# An antibody Fv against a FeS cluster biogenesis protein

The starting design is an antibody Fv that rests its heavy-chain loops against a helix and neighbouring strands of a FeS cluster biogenesis domain-containing protein from Dehalococcoidia bacterium DG_22. All structures are predicted, and every outcome reflects a model's scoring of the interface, not a measurement.

Target sequence: MVTVTDRATQELRNMLAEASPEEGQTLRLVARAEGGFAVGLDQVRGDDKVVEAGGERVLVIASGLAETLEGAVIDVQETETGPKLTIS

Starting design: VH: QVQLQQSGAEVKKPGESLKISCKGSGYGFTVHMFGWVRQMPGKGLEWMGIIWQRRNDIRYSPSFQGQVTISADKSISTAYMQWSSLKASDTAMYYCARGLWPYWDLDSLFWHVVLDIWGQGTMVTVSS VL: DIQMTQSPSTLSASVGDRVTITCRASQSIGSFLAWYQQKPGKAPKLLIYQASRLQSGVPSRFSGSESGTEFTLTISSLQPDDFATYYCQQVYTDPYTFGQGTKLEIK

Co-folded model of the target and the binder:
């Protein structure tokens, strides 16, 4: 199972607010074709893994990607330019 | 619906100071990032800088670093641009816009910001 | 700084024409490119973000594509409302530079 820390759920909430989501949208984690990861606005699908913060949906992960991320941790690292989401 | 209302047109003389404003409003919604764009008469668009209110992070184009000051007051959803001493070459239309980032690359430290909602512009005329 | 070069600078076309405007980045910017439309005396309007994604409320005759560092805005059938100046902007990293613009005029 992918783990999302409390720090990461709060940062995801902030990012979602700053993205100005439309009704039914949240952030989706995607694997990039060239490697690495990104998040972007998308609608929730029925088979998504859902991450919540304070009862609010903040991130979804397609079931296939969630399986490949077994044991991974989504966290935050503080940097000079602010918090940065990490996957390790 | 988010709207950006900019302060009115200004006619100034060289050496004078100026502060112009950009206020965001909308149903239960705050503007988190304000970008500023200059357009000199008959010319194209020039990116000046951006302020990200949550992080108090201000980034300037090198062409404008030290030439203007960008600031914001989060409590009233308002961003500002200031000149301490205007020049005739500052004559231009100044737009503010909401910064929005619909896609975050987790491997990058850079913001991939688009300007989706624009204010009406503030015309600044500086002449002696 | 990443330079954005638009071509052509001016384009004359008739209603109904298919129009293409090109923007080239001086280095790789991925898909982090936006297109804006500006009419005289008006603020710019976002048309396309992430190279090819259409902003809400923008007509479907507008589309964007990319190949390497070259980006193309296409209007499939030009309408009277489309005569304006078009700008690309790289949104990969600050400073988020604009192209110099392409003025689309009625023939």
């Amino acid at each position: 199972m992918v783990t999302v820390t409390d720090r990461a759920t709060q940062e995801l909430r902030n990012m979602l607010a700053e993205a100005s989501p439309e009704e039914g949208q949240t952030l989706r984690l995607v694997a990039r074709a060239e490697g690495g990861f990104a998040v972007g606005l998308d609608q929730v699908r029925g088979d998504d893994k859902v991450v919540e913060a304070g009862g609010e949906r903040v991130l979804v992960i397609a079931s296939g990607l969630a399986e490949t991320l077994e044991g991974a941790v989504i966290d935050v690292q503080e940097t000079e330019t602010g918090p940065k989401l990490t996957i390790s | 619906q988010v709207q950006l209302q900019q302060s009115g047109a200004e006619v100034k003389k060289p050496g004078e100071s100026l502060k112009i404003s950009c206020k965001g409003s909308g149903y239960g919604f705050t503007v988190h990032m304000f970008g500023w764009v200059r357009q000199m008469p008959g010319k194209g668009l020039e990116w000046m800088g951006i302020i990200w209110q949550r992080r108090n992070d201000i980034r300037y184009s090198p062409s404008f670093q030290g030439q203007v000051t960008i600031s914001a007051d989060k409590s009233i959803s308002t961003a500002y641009m200031q000149w301490s001493s205007l020049k005739a070459s500052d004559t231009a239309m100044y737009y503010c816009a909401r910064g929005l980032w619909p896609y975050w690359d987790l491997d990058s430290l850079f913001w991939h910001v688009v300007l989706d909602i624009w204010g009406q512009g503030t015309m600044v005329t500086v002449s002696s | 700084d990443i330079q954005m070069t638009q071509s052509p600078s001016t384009l004359s076309a008739s209603v109904g024409d298919r129009v293409t405007i090109t923007c080239r980045a001086s280095q790789s910017i991925g898909s982090f490119l936006a297109w804006y439309q500006q009419k005289p005396g008006k603020a710019p309007k976002l048309l396309i973000y992430q190279a090819s994604r259409l902003q809400s409320g923008v007509p479907s005759r507008f589309s964007g594509s990319e190949s390497g560092t070259e980006f193309t805005l296409t209007i499939s059938s030009l309408q009277p409302d489309d005569f304006a100046t078009y700008y690309c902007q790289q949104v990969y990293t600050d400073p988020y530079t604009f192209g110099q613009g392409t003025k689309l005029e009625i023939k």

Numbering is sequential along each chain, with no antibody scheme applied. In CDR-H3, heavy Trp104 and Leu106 form backbone hydrogen bonds with target Val39 and Phe37, while heavy Asp105 and Asp107 pair with target Arg32. In CDR-H2, heavy Trp52, Arg54 and Arg55 meet the helix carrying target Glu11 and Glu18.

## 1. Heavy Asp105→Ile + Leu106→Lys

Heavy Asp105 forms a salt bridge with target Arg32, and heavy Leu106 nestles against target Phe37, Leu85 and Ile87. The pair of replacements is predicted to be very harmful, so the starting design remains the running best. No reliable pose emerges. Removing a charge pair and pushing lysine into a hydrophobic patch are both plausible causes.

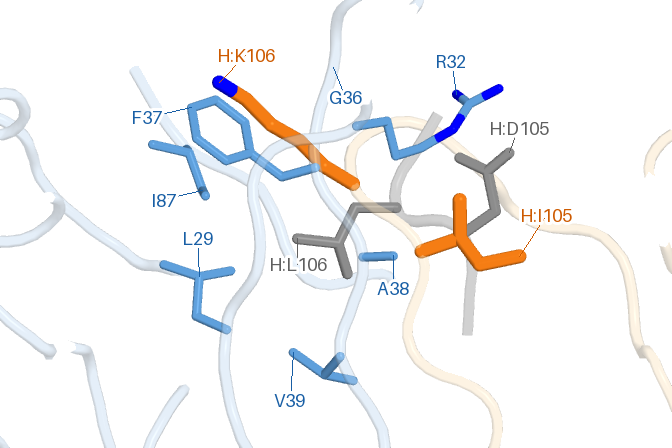
Heavy Asp105→Ile + Leu106→Lys near target Arg32, Phe37 and Ile87, with old side chains gray, new ones orange and target residues blue. Each close-up shows one of several predicted models, with close polar atoms joined by dashes; the text goes by what most predictions agree on, which may be fewer bonds.

## 2. Heavy Trp101→Met

Heavy Trp101, in CDR-H3, only grazes target Glu18 and Ala19. The variant is expected to be a much stronger binder and becomes the running best. Backbone hydrogen bonds now join heavy Met101 to target Glu18 and heavy Pro102 to target Leu41. Heavy Met33 also reaches target Glu18, although heavy Asp107 loses its salt bridge. A slimmer, flexible side chain probably lets the loop settle closer.

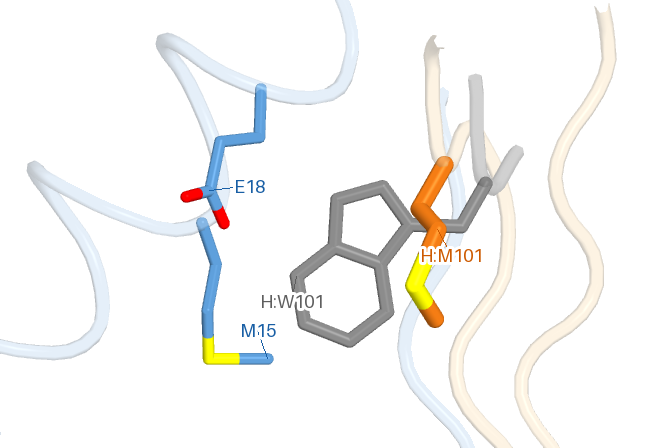
Heavy Trp101→Met beside target Met15 and Glu18.

## 3. Heavy Arg54→Thr

Heavy Arg54 forms salt bridges with target Glu11 and Glu18 and leans on target Asn14. Threonine is far inferior by the score and is dropped. It scarcely reaches target Glu18, and heavy Arg55 pairs with that glutamate while releasing the backbone of target Thr81 and Pro83. Arginine's length and charge seem necessary to span this acidic face.

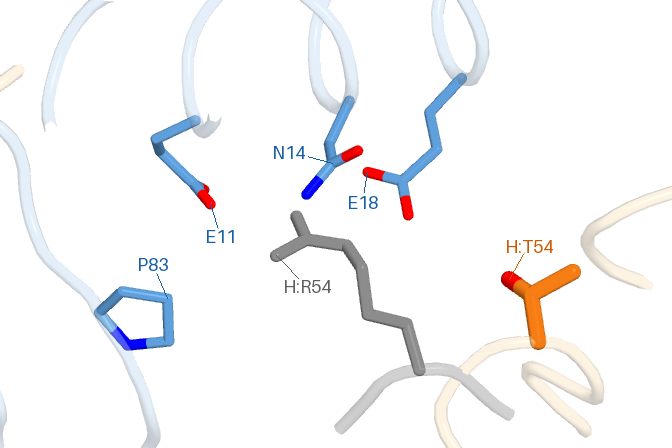
Heavy Arg54→Thr with target Glu11, Asn14 and Glu18.

## 4. Heavy Arg55→Lys + Arg98→Asp + Asp105→Asn + Asp107→Leu

Heavy Arg55 and Asp105 pair with target Glu11 and Arg32, respectively. Heavy Arg98 hydrogen-bonds to target Ser20, and heavy Asp107 to the backbone of target Phe37. A much weaker binder is expected, and the running best stands. The complex cannot be placed with confidence, perhaps because so many charges change together.

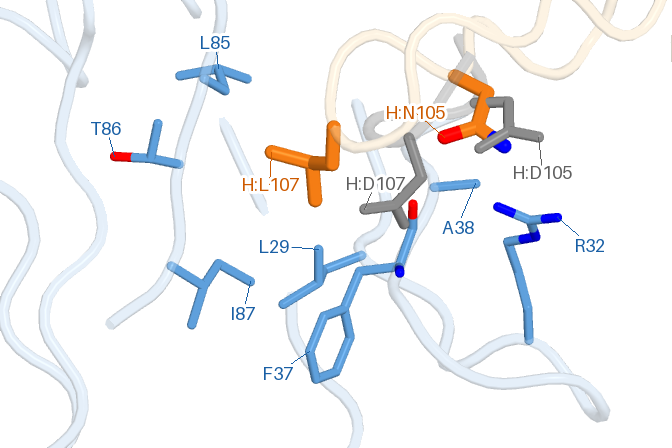
Heavy Asp105→Asn + Asp107→Leu near target Arg32, Phe37 and Leu85.

## 5. Heavy Leu100→Met + Trp104→Met

Heavy Leu100 touches target Ser20, while heavy Trp104 lies against target Met15, Glu18 and Ala19. Together the replacements are predicted to be helpful, and both are carried forward. Heavy Met100 still meets target Ser20. Heavy Met104 keeps the contact with target Met15 and the backbone bond to target Val39. Methionine may fit more easily between helix and strand, but no new contact explains the gain.

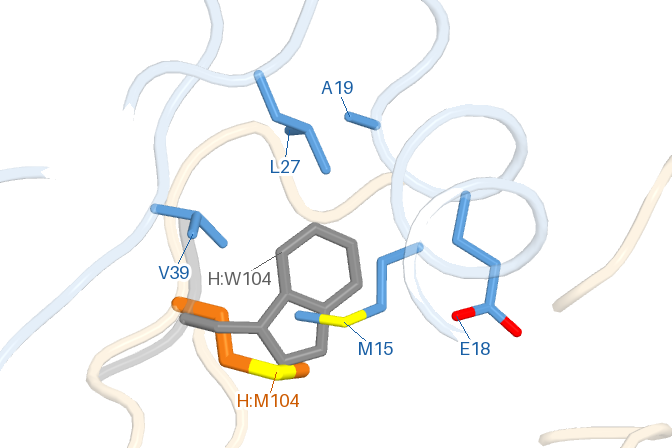
Heavy Trp104→Met among target Met15, Ala19, Leu27 and Val39.

## 6. Heavy Asp57→Thr

Heavy Asp57, in CDR-H2, has no lasting contact with the target. Its replacement is predicted to be harmless, leaving the running best unchanged. Threonine finds no partner either, which probably explains the indifference.

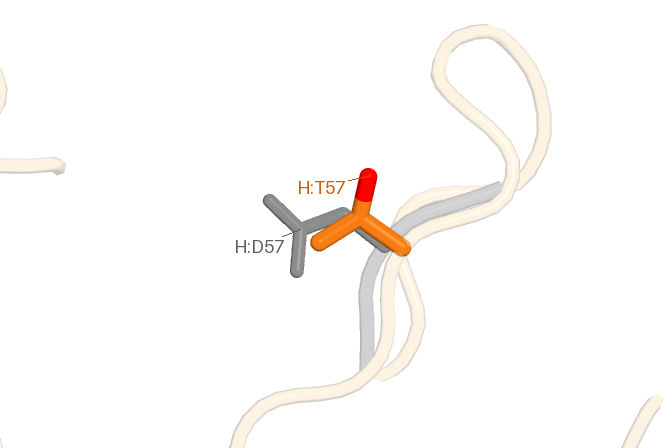
Heavy Asp57→Thr, with no target residue near enough to draw.

## 7. Heavy Val31→Gly

Heavy Val31 sits in CDR-H1 without steadily touching the target. The variant is about level by the score and is not kept. Glycine also stays clear, and losing the contact between heavy His32 and target Ala17 appears to cost little.

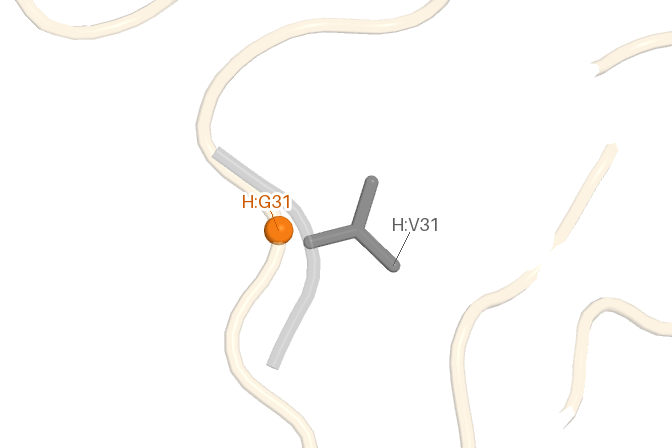
Heavy Val31→Gly, with no target residue within drawing range.

## 8. Heavy Met33→Ile

Heavy Met33, also in CDR-H1, rests against target Glu18. Predicted binding is essentially unchanged, so methionine stays. Isoleucine does not hold the contact, suggesting that it contributes little.

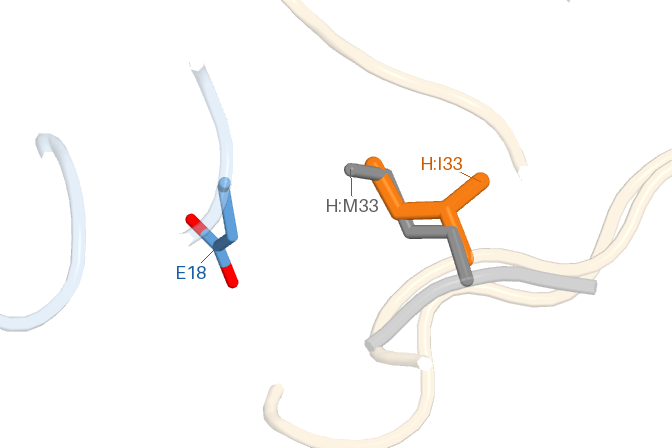
Heavy Met33→Ile beside target Glu18.

## 9. Heavy Leu106→Asn + Asp107→Ser

Heavy Leu106 lies against target Phe37, Ala38, Val39 and Leu85, whereas heavy Asp107 only brushes target Gly36 and Phe37. This variant is expected to be a far weaker binder and is discarded. It has no dependable pose. As in trial 1, a polar group facing the hydrophobic patch is a likely cause, though neither trial isolates it.

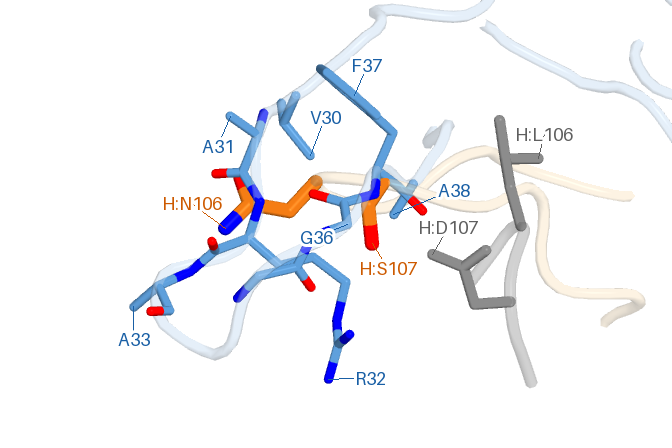
Heavy Leu106→Asn + Asp107→Ser near target Arg32, Gly36, Phe37 and Ala38.

## 10. Heavy Arg98→Lys + Pro102→Ser + Asp107→Ala + light Ser56→Ala

Heavy Pro102 bonds through its backbone to target Leu41. The others make glancing contacts: heavy Arg98 with target Ser20, heavy Asp107 with target Gly36 and Phe37, and light Ser56 with target Glu22. By the score, the combination is far inferior, and it is set aside.

Heavy Ser102 keeps the backbone bond, and heavy Lys98, heavy Ala107 and light Ala56 gain hydrogen bonds to target Ser20, Lys84 and Glu22, respectively. These contacts do not explain the loss. Removing proline may loosen the loop.

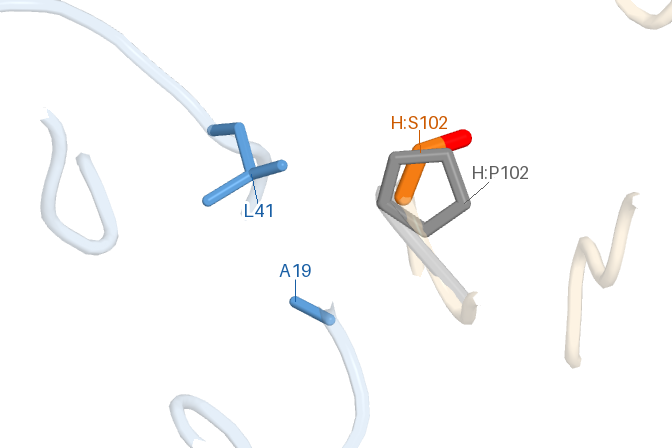
Heavy Pro102→Ser with target Ala19 and Leu41.

## 11. Heavy Pro102→Val

Heavy Pro102, the backbone partner of target Leu41, now changes alone. The replacement is predicted to be very harmful, and proline stays. Valine preserves the bond, but the pose shifts. Heavy His32 and Met33 lose their packing around target Ala17 and Glu18, while heavy Met101 gains contacts on that helix. Proline's ring may help orient the loop in this particular design.

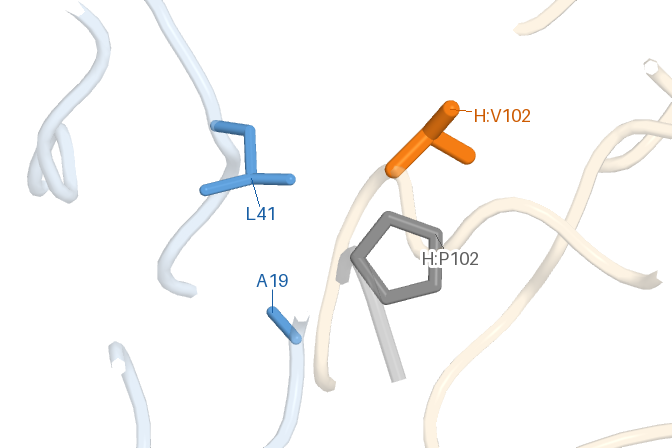
Heavy Pro102→Val with target Ala19 and Leu41.

## 12. Heavy Val31→Gly + Met33→Ile + Trp52→Val + light Gln55→Lys

Heavy Met33 and Trp52 both touch target Glu18, the tryptophan adding a hydrogen bond. Heavy Val31 and light Gln55 have no steady partner. The result is superior by the score and becomes the running best.

Light Lys55, in CDR-L2, forms a salt bridge with target Glu22. Heavy Val52 hardly reaches target Glu18, but heavy Ile33 touches it and heavy Arg55 switches to it from target Glu11. The backbone of heavy Gly99 also bonds to target Ser20. The added charge pair and extra room around the helix may both contribute, though no single replacement can be credited.

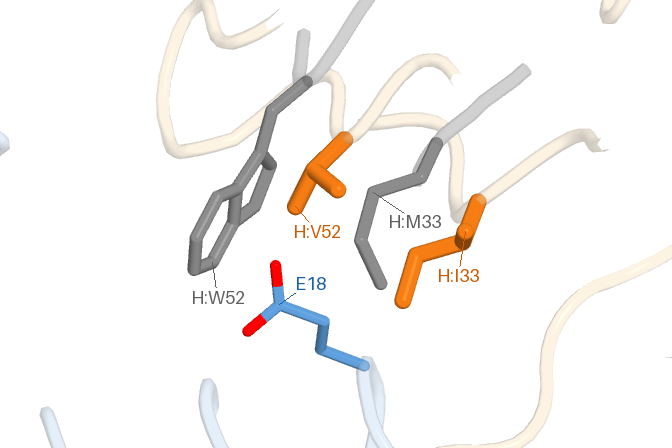
Heavy Met33→Ile + Trp52→Val around target Glu18.

## 13. Heavy Pro102→Val

In the new running best, heavy Pro102 still bonds to the backbone of target Leu41. Here valine is predicted to be harmless, though it is not adopted. The bond persists, heavy Arg55 regains target Glu11, and heavy Asp107 loses a salt bridge with target Lys84. The contrast with trial 11 suggests that the replacements from trial 12 make the pose less dependent on proline.

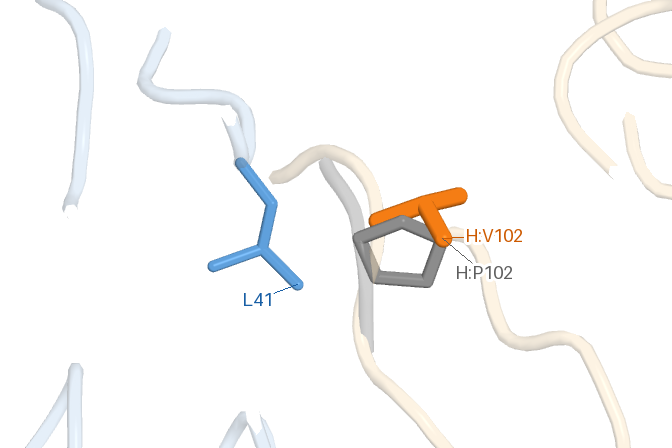
Heavy Pro102→Val beside target Leu41.

## 14. Heavy Arg54→Pro + Tyr103→Leu + light Tyr49→Asn + Arg53→Gly

Heavy Arg54 bridges target Glu11 and Glu18, and heavy Tyr103 covers target Ala38. Light Tyr49, a framework residue, hydrogen-bonds to target Glu22 and Gln25, and light Arg53 to the backbone of target Leu41. Much weaker binding is expected, so none is retained. No trustworthy pose is found. Losing heavy Arg54 may be enough, given trial 3, but the other replacements could add to the damage.

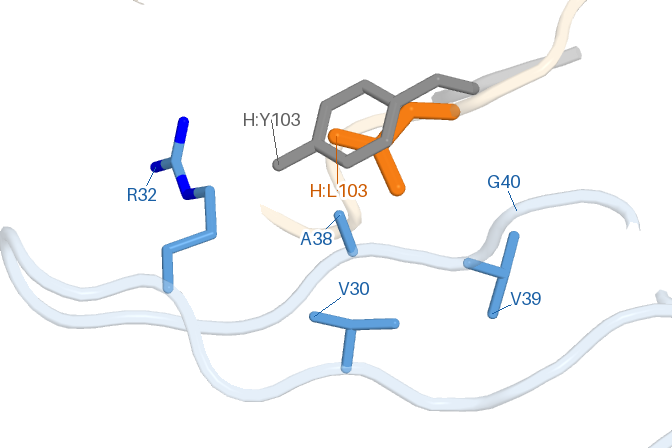
Heavy Tyr103→Leu near target Arg32, Ala38 and Gly40.

## 15. Heavy Pro102→Val + His112→Ser

Heavy Pro102 pairs with the backbone of target Leu41, while heavy His112, later in CDR-H3, makes no steady contact. The variant is neither superior nor inferior by the score, and the running best holds. Valine again keeps the bond and serine finds no partner, consistent with both positions being tolerant in this design.

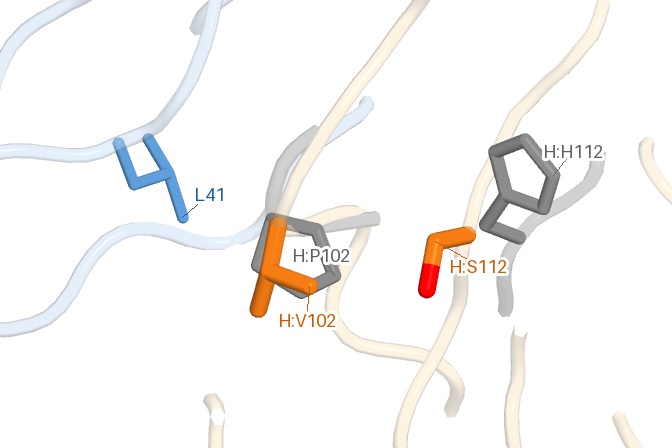
Heavy Pro102→Val + His112→Ser with target Leu41.

## 16. Heavy Arg54→Thr + Tyr103→Asp + Asp105→Ile + Leu106→Trp

Heavy Arg54 pairs with target Glu11 and Glu18, and heavy Asp105 with target Arg32. Heavy Tyr103 touches target Ala38, and heavy Leu106 occupies the patch around target Phe37. The set is predicted to be very harmful and is rejected.

Heavy Trp106 reaches further, to target residues including Leu29, Ile74 and Ile87, and heavy Asp103 meets target Gly40. Heavy Thr54 and Ile105 still touch target Glu18 and Arg32, but cannot form salt bridges. The lost charge pairs may outweigh any benefit of broader packing.

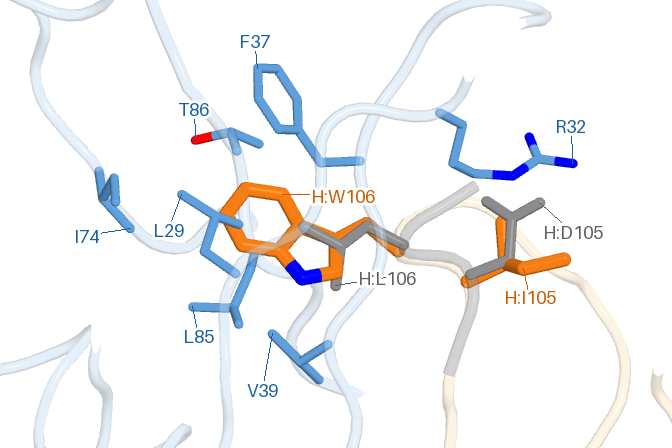
Heavy Asp105→Ile + Leu106→Trp among target Leu29, Arg32, Phe37, Ile74 and Leu85.

## The final design and what the target wants

The overall best comes from trial 12 and is expected to be a much stronger binder than the start, with a confidently predicted interface. It carries heavy Val31→Gly + Met33→Ile + Trp52→Val + Leu100→Met + Trp101→Met + Trp104→Met + light Gln55→Lys.

Final design: VH: QVQLQQSGAEVKKPGESLKISCKGSGYGFTGHIFGWVRQMPGKGLEWMGIIVQRRNDIRYSPSFQGQVTISADKSISTAYMQWSSLKASDTAMYYCARGMMPYMDLDSLFWHVVLDIWGQGTMVTVSS VL: DIQMTQSPSTLSASVGDRVTITCRASQSIGSFLAWYQQKPGKAPKLLIYQASRLKSGVPSRFSGSESGTEFTLTISSLQPDDFATYYCQQVYTDPYTFGQGTKLEIK

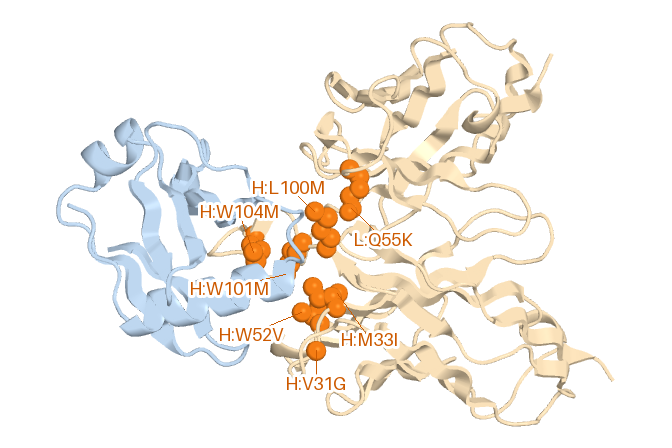
The whole final complex, with the target pale blue, the binder pale orange and side chains that differ from the start as orange spheres.

The predictions favor a CDR-H3 whose backbone pairs with target Phe37, Val39 and Leu41. Flexible methionine is preferred to tryptophan at heavy position 101, and methionines at heavy 100 and 104 help as a pair. Heavy 106 appears to need a hydrophobic side chain such as leucine, although it is never varied alone.

Around this core, the predictions favor complementary charges: heavy Arg54 for target Glu11 and Glu18 most clearly, and probably heavy Asp105 for target Arg32 and light Lys55 for target Glu22. They argue against shortening heavy Arg54, removing several charge pairs together or placing polar groups at heavy 106. Proline remains the safer choice at heavy 102, where tolerance of valine depends on the rest of the design.